The starting design is a nanobody that lies against a YjbQ family protein from Thermoprotei, touching it with all three CDR loops and part of the framework. Every structure here is predicted, and effects on binding are computed from the modelled interfaces rather than measured.

Target sequence: MVTLITLESCGKGVYDITPRILEIVEKSGKNDGVVVVSSLSPLTAIITIEYESRLLGDLLKLIDELPVKDPYLQISLFPRSIALPLVNGDLELGSFQQVALLDLNADKGERKVGVTIL

Starting nanobody: DVQLVESGGGLVQAGGSLRLSCAASGFTSNNYSRYWGRQAPGKGREWVSGIDQLDDPMAYASSVKGRFTISRDNAKNTLYLQMNNLKPEDTALYYCVKFGKVKDPDPGKPKFKRYWGQGTQVTVSS

In silico complex, binder last:
Amino acid sequence: MVTLITLESCGKGVYDITPRILEIVEKSGKNDGVVVVSSLSPLTAIITIEYESRLLGDLLKLIDELPVKDPYLQISLFPRSIALPLVNGDLELGSFQQVALLDLNADKGERKVGVTIL
Amino acid sequence: DVQLVESGGGLVQAGGSLRLSCAASGFTSNNYSRYWGRQAPGKGREWVSGIDQLDDPMAYASSVKGRFTISRDNAKNTLYLQMNNLKPEDTALYYCVKFGKVKDPDPGKPKFKRYWGQGTQVTVSS
């Protein structure tokens, strides 16, 4: 079963979705398995990253400085879906990492993310 | 002990406004985000918006686009939700949540911790 997260993006940026994913996992009642998180909107990707202002700023600067300026090509460097182990009701992430939506759309608007628990 | 107390709910006519407050006490770390959710009768919980651990506004749910504004007063340790142009479908129990990573979690213990308030009821009449 796929549960949808709908969010209003403020444009290009990185948006923490970890608390929304964890709410979905908690409501499922599952303690073990795999959680697949998928970006479902154009020019978006799912990343795991330490949610820290300097690192996020450096990521966006790195993207801006790519020799290729086409955002459809830029976004292709990042995963559309990631799979995370679910162990004892918790997501297995690296230390200090959270799950975020990378959004390269310049315009504000609605974005969709799918959460699948297997 | 972390305690979250919501206030500001009530009965309001469609098109009206309310401002919700969530007063927090017992914070021991600045590595927490705070957010509002809501639960309508007979429905699941819905994310609304929040302030992340970097003290920046988080993305709003599409259902409240342009009508709700998140803010905070860190000196008072209080999170606010300004709700304008209210609609009957905004009727729900509104609750705030403190969310963050646990420092140095023991193996097999949760890496994330959440604290919930009891909520404040918002009822929007036609």
């Amino acid at each position: 079963m796929v549960t949808l997260i709908t969010l209003e993006s403020c444009g290009k940026g990185v948006y923490d979705i970890t608390p929304r994913i964890l709410e979905i996992v908690e409501k499922s009642g599952k303690n073990d398995g795999v959680v697949v998180v998928s970006s479902l909107s154009p020019l978006t990707a799912i990343i795991t990253i330490e949610y820290e202002s300097r690192l996020l700023g450096d990521l966006l600067k790195l993207i801006d400085e790519l020799p290729v300026k086409d955002p459809y090509l830029q976004i292709s460097l990042f995963p559309r879906s990631i799979a995370l182990p679910l162990v004892n009701g918790d997501l297995e992430l690296g230390s200090f990492q959270q799950v975020a939506l990378l959004d390269l759309n310049a315009d504000k608007g609605e974005r969709k993310v799918g959460v699948t628990i297997l | 002990d972390v305690q979250l107390v919501e206030s500001g709910g009530g009965l309001v006519q469609a098109g009206g406004s309310l401002r919700l407050s969530c007063a927090a006490s017992g914070f021991t770390s600045n590595n927490y985000s705070r957010y509002w959710g809501r639960q309508a009768p007979g429905k699941g919980r819905e994310w609304v918006s929040g302030i992340d651990q970097l003290d920046d506004p988080m993305a709003y749910a599409s259902s409240v686009k342009g009508r709700f504004t998140i803010s905070r007063d860190n000196a008072k340790n209080t999170l606010y939700l300004q709700m304008n142009n209210l609609k009957p479908e905004d009727t729900a129990l509104y609750y705030c949540v403190k969310f963050g990573k646990v420092k140095d979690p023991d193996p097999g213990k949760p890496k994330f911790k959440r604290y919930w308030g009891q909520g404040t009821q918002v009822t929007v009449s036609s």

Numbering runs sequentially along each chain, not by an antibody scheme. The binder's Tyr35, Trp47, Phe99 and Phe112 gather around a target helix bearing Thr18, Pro19 and Leu22, while its Arg45 and Arg114 pair with Glu26 of the same helix. CDR2 meets the target around Tyr51, and the framework that follows reaches the target strand at Glu8. Each round alters the running best, initially this design.

## Round 1: P110S

P110S, in CDR3, leaves computed binding about level. Proline only grazes target Asp90, whereas serine hydrogen-bonds to the backbone of target Gly94 and Phe96. Other contacts come and go, and the loss of binder Arg45's salt bridge may help offset the new bonds. The change is not kept.

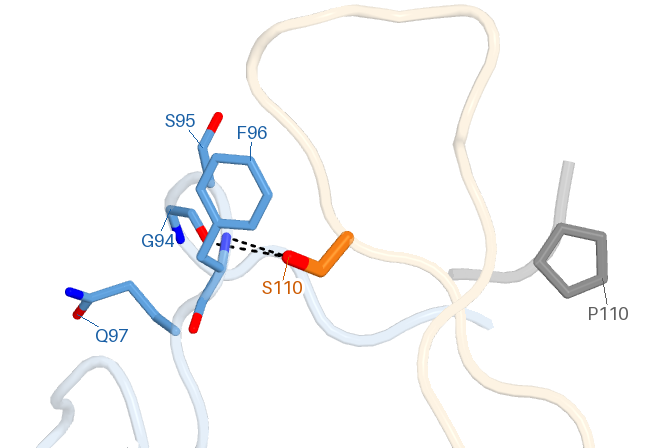
P110S near target Gly94 and Phe96, with the old side chain in gray, the new one in orange and target residues in blue. Here and below, any dashes link polar atoms that lie close in one sampled model; only those that persist from model to model count as bonds in the text.

## Round 2: R114D

With R114D, the design ranks far lower. Arg114 in CDR3 forms a salt bridge with target Glu26, and the variant has no reliable placement. Aspartate probably turns that attraction into repulsion between two negative charges.

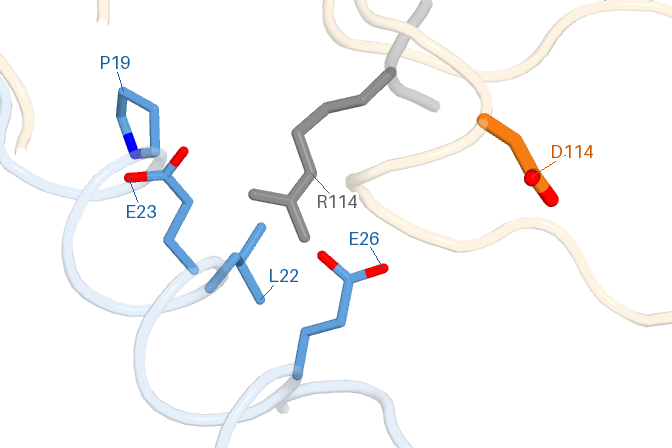
R114D laid onto the earlier pose, beside target Leu22, Glu23 and Glu26.

## Round 3: F112Q

F112Q brings a predicted loss. The CDR3 ring rests against target Thr18, Leu22 and Leu93, while the glutamine variant's pose is uncertain. A polar amide is likely a poorer cover for this largely nonpolar patch.

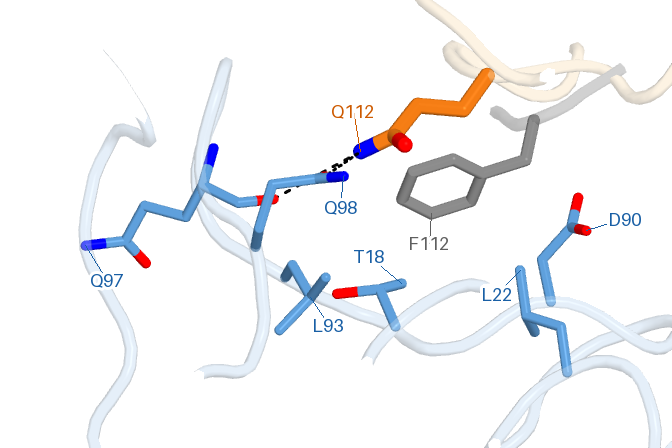
F112Q with target Thr18, Leu22 and Leu93.

## Round 4: D52L

Computed binding goes down sharply with D52L. Asp52 in CDR2 lies against target Tyr51 and hydrogen-bonds to it; with leucine, no dependable complex emerges. Leucine cannot make that bond, but its extra bulk beside the ring may be the greater difficulty.

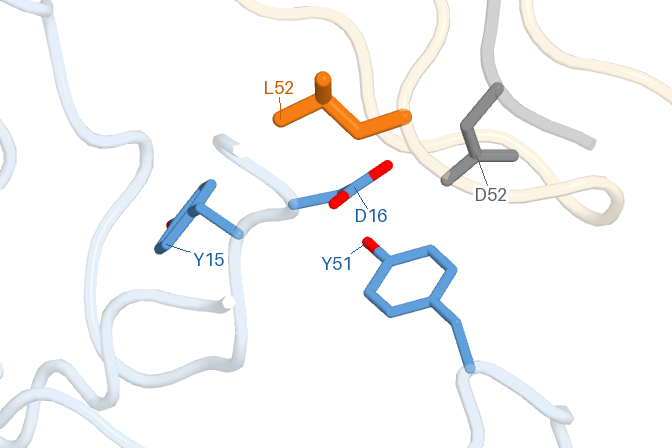
D52L on the earlier pose, near target Tyr15, Asp16 and Tyr51.

## Round 5: L54V, K101P and R114K

Together, L54V, K101P and R114K give a large predicted loss. In the running best, Leu54 touches target Tyr51 through Ser53, Lys101 meets target Phe96 and the Gln97 backbone, and Arg114 pairs with target Glu26. Valine and lysine shorten the reach, and proline may bend CDR3, but the pose is unresolved and no single change can be blamed.

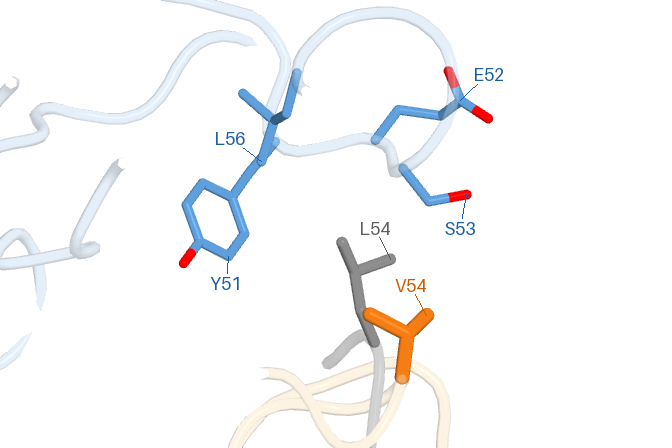
L54V on the earlier pose, beside target Tyr51, Glu52 and Ser53.

## Round 6: F99D

The F99D variant is expected to be a much weaker binder. Phe99 in CDR3 covers Thr18, Pro19 and Leu22 on the target helix, and the variant cannot be placed with confidence. Burying a carboxylate there would probably strip it of water without supplying a countercharge.

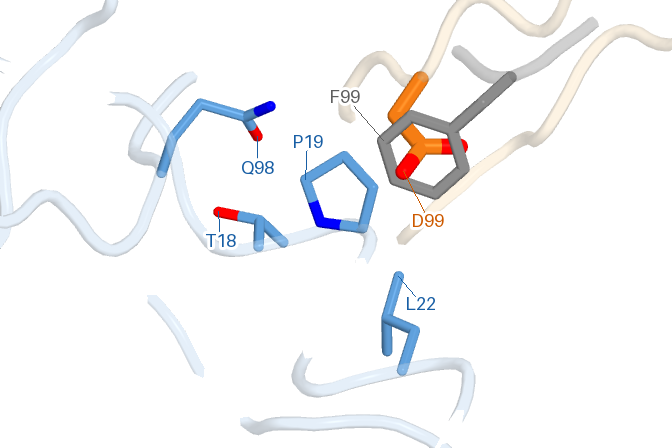
F99D with target Thr18, Pro19, Leu22 and Gln98.

## Round 7: F99S

F99S ranks far lower than the running best. The same ring leaves the helix, and again no clear pose results. Because serine is neutral, charge alone cannot explain both losses, which suggests that the position needs a broad nonpolar surface.

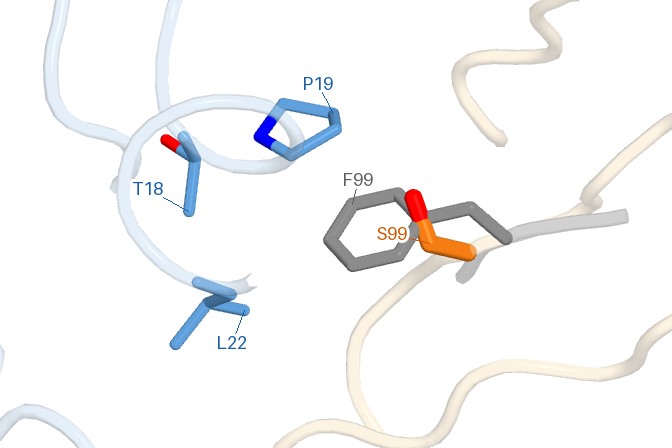
F99S with target Thr18, Pro19 and Leu22.

## Round 8: F112V

F112V produces a large predicted loss. Phenylalanine's contacts with target Thr18, Leu22 and Leu93 give way to an uncertain pose. Valine is nonpolar but short and branched near the backbone, so reach seems to matter here as well as hydrophobicity.

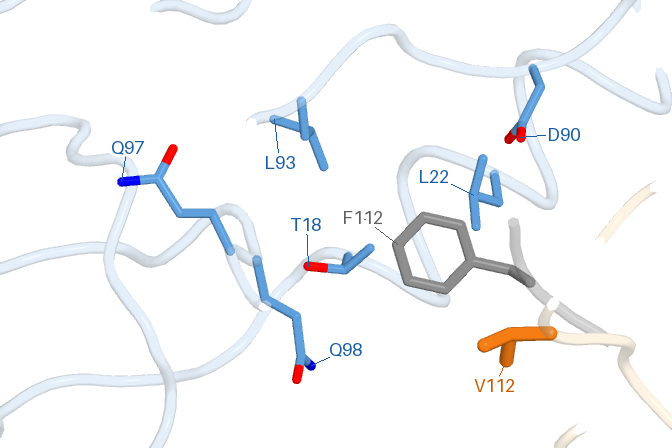
F112V on the earlier pose, near target Thr18, Leu22 and Leu93.

## Round 9: M58F

With M58F, computed binding goes down steeply. Met58 in CDR2 leans on Asp16 in a target strand, and the variant finds no convincing fit. A rigid ring may be unable to occupy the space that flexible methionine uses.

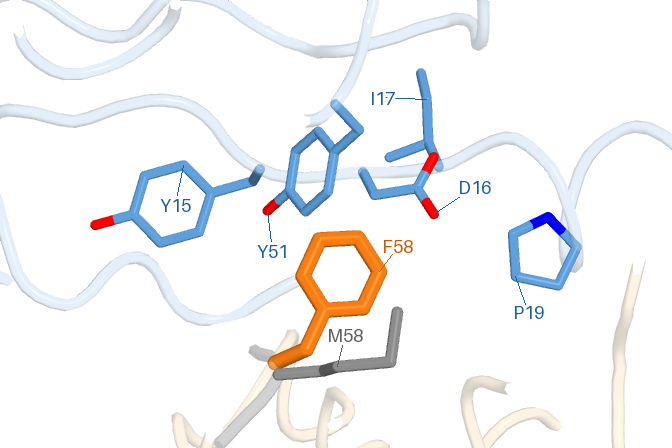
M58F on the earlier pose, near target Tyr15, Asp16 and Pro19.

## Round 10: G108P

G108P ranks about the same as the running best. Gly108 in CDR3 only brushes target Asn88, and proline makes no lasting contact, so the position appears peripheral. Binder Met58 gains contact with target Pro19, while binder Lys111 loses its bonds to target Asp90 and Glu92. The starting design remains the running best.

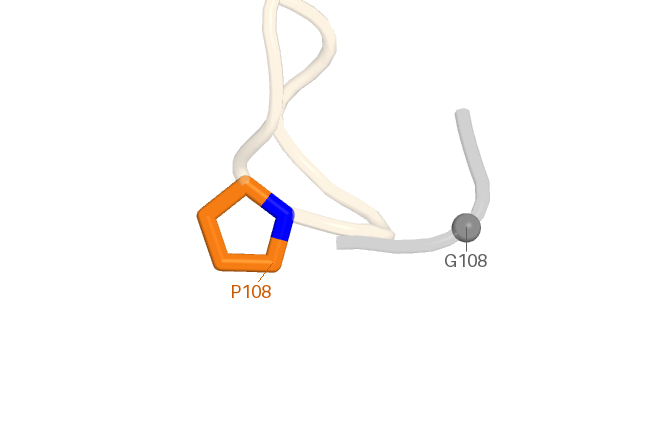
G108P with the old binder laid onto the new pose and no target residue near enough to draw.

## Round 11: Y35R, L54N and R114Q

Combining Y35R, L54N and R114Q is expected to make a much weaker binder. The changes replace Tyr35, which contacts target Pro19 and Glu23 from CDR1, put an amide where Leu54 meets target Tyr51, and remove a positive charge paired with target Glu26. Any of these could contribute, and there is no trustworthy pose to examine.

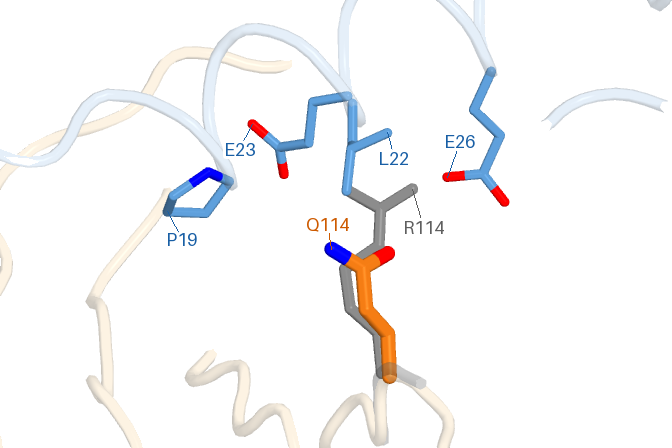
R114Q on the earlier pose, beside target Leu22, Glu23 and Glu26.

## Round 12: F112M

F112M gives a predicted gain and becomes the running best. Where phenylalanine lies on target Thr18, Leu22 and Leu93, methionine settles against target Phe96 and Gln98, and the binder shifts. Its long, flexible, nonpolar chain may suit this neighbouring surface.

Elsewhere, binder Met58 reaches target Pro19 and binder Tyr95 hydrogen-bonds to target Glu23. Hydrogen bonds to target Glu8 are lost, as is binder Arg45's salt bridge with target Glu26, so the gain probably reflects the whole rearrangement.

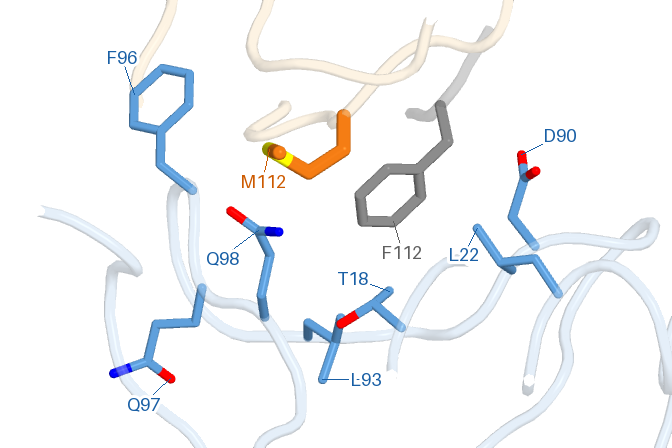
F112M with target Thr18, Leu22, Leu93, Phe96 and Gln98.

## Round 13: Y35R, P110D and R114K

The variant carrying Y35R, P110D and R114K ranks far lower and is set aside. Beforehand, Tyr35 contacts target Pro19 and Glu23, Pro110 touches target Ser95, and Arg114 lies along target Leu22 while pairing with Glu26. Afterwards the placement is doubtful. Y35R and R114K have each appeared in another losing combination, but neither is tested alone.

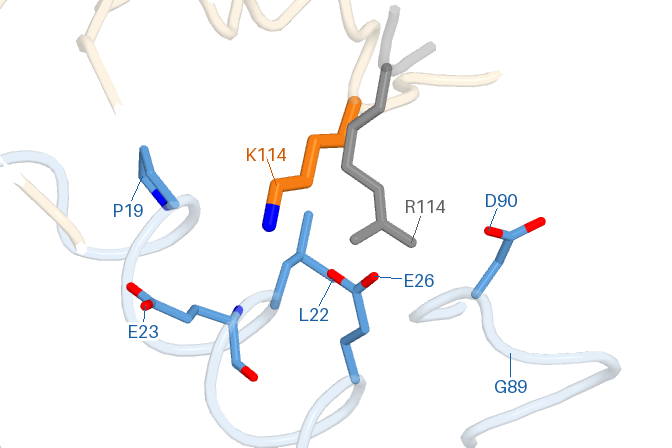
R114K with target Leu22, Glu23, Glu26 and Asp90.

## Round 14: Q53P, P57F and M112L

Computed binding goes up with Q53P, P57F and M112L, and all three are carried forward. In CDR2, position 53 trades a hydrogen bond to target Gln98 for contact with target Tyr51, Glu52 and Ser53. Pro57 has no consistent partner, whereas Phe57 reaches target Gly13, Tyr15 and Leu60. Leu112 keeps methionine's partners, target Phe96 and Gln98.

The binder shifts again: its Tyr32 and Ser33 hydrogen-bond to target Glu50 and Asp16, respectively, while its Tyr35 leaves target Glu23. Newly buried nonpolar surface is a plausible explanation, though the credit belongs to the set.

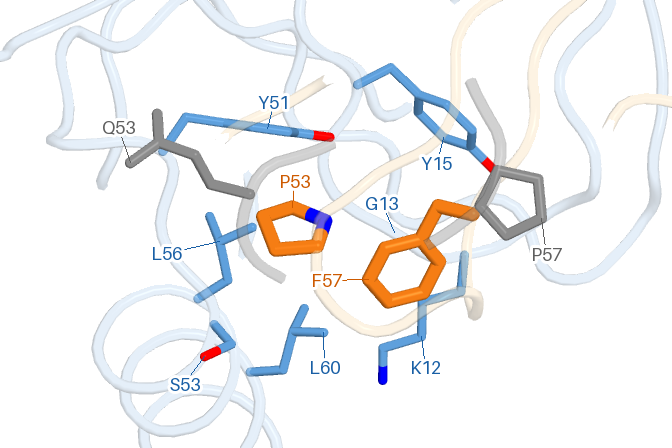
Q53P and P57F near target Gly13, Tyr15, Tyr51 and Leu60, with the old binder laid onto the new pose.

## Round 15: D52A

D52A ranks higher and joins the running best. By now Asp52 touches target Tyr51 without hydrogen-bonding to it, and alanine preserves that contact. It probably avoids the cost of burying a charge, without the bulk of the leucine tried in the earlier pose.

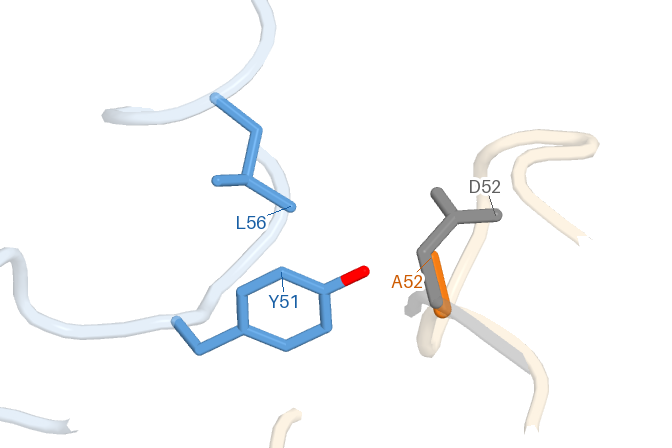
D52A with target Tyr51 and Leu56.

## Round 16: S33F, F99R and L112M

S33F, F99R and L112M together bring a large predicted loss and are not kept. Ser33 hydrogen-bonds to target Asp16, Phe99 covers the target helix and Gln98, and Leu112 meets target Phe96 and Gln98; the variant's contacts cannot be assigned reliably. Methionine was tolerated at 112 earlier, so crowding at 33 or charge at 99 seems the likelier cause, although neither is isolated.

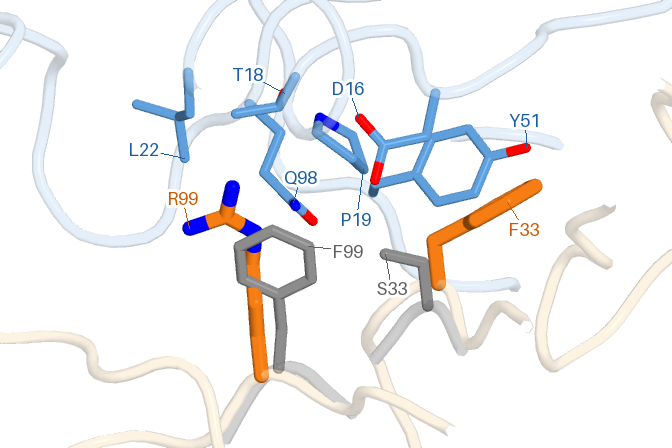
F99R and S33F on the earlier pose, near target Asp16, Pro19, Leu22 and Tyr51.

## What the target favors

The best design overall is the one from round 15, carrying D52A, Q53P, P57F and F112L. It ranks far higher than the start, and its interface is predicted with confidence.

Final nanobody: DVQLVESGGGLVQAGGSLRLSCAASGFTSNNYSRYWGRQAPGKGREWVSGIAPLDDFMAYASSVKGRFTISRDNAKNTLYLQMNNLKPEDTALYYCVKFGKVKDPDPGKPKLKRYWGQGTQVTVSS

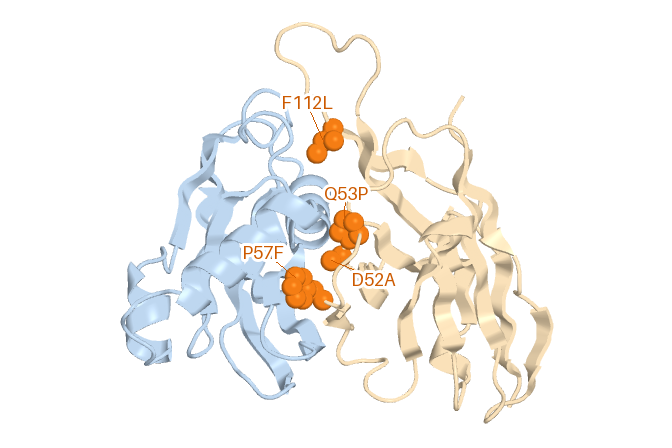
The whole final complex, with the target in pale blue, the binder in pale orange and side chains that differ from the start as orange spheres.

The predictions favor a binder that covers the target helix around Pro19 with aromatic side chains, namely Phe99 alongside Tyr35 and Trp47, and meets target Glu26 with Arg114. At binder position 112 they favor a nonpolar chain with enough reach, methionine or leucine, against target Phe96 and Gln98. In CDR2 they favor small, neutral Ala52 beside target Tyr51 and flexible Met58. Pro53 and Phe57, supported only as part of a combination, extend the packing from target Tyr51 to Tyr15, Leu56 and Leu60.

The changes to avoid, by the same predictions, are small polar or acidic residues at binder position 99, a negative charge at 114, a short or polar chain at 112, leucine's bulk at 52 and a rigid ring at 58. The single changes at 108 and 110 offer no predicted gain, even where they add hydrogen bonds.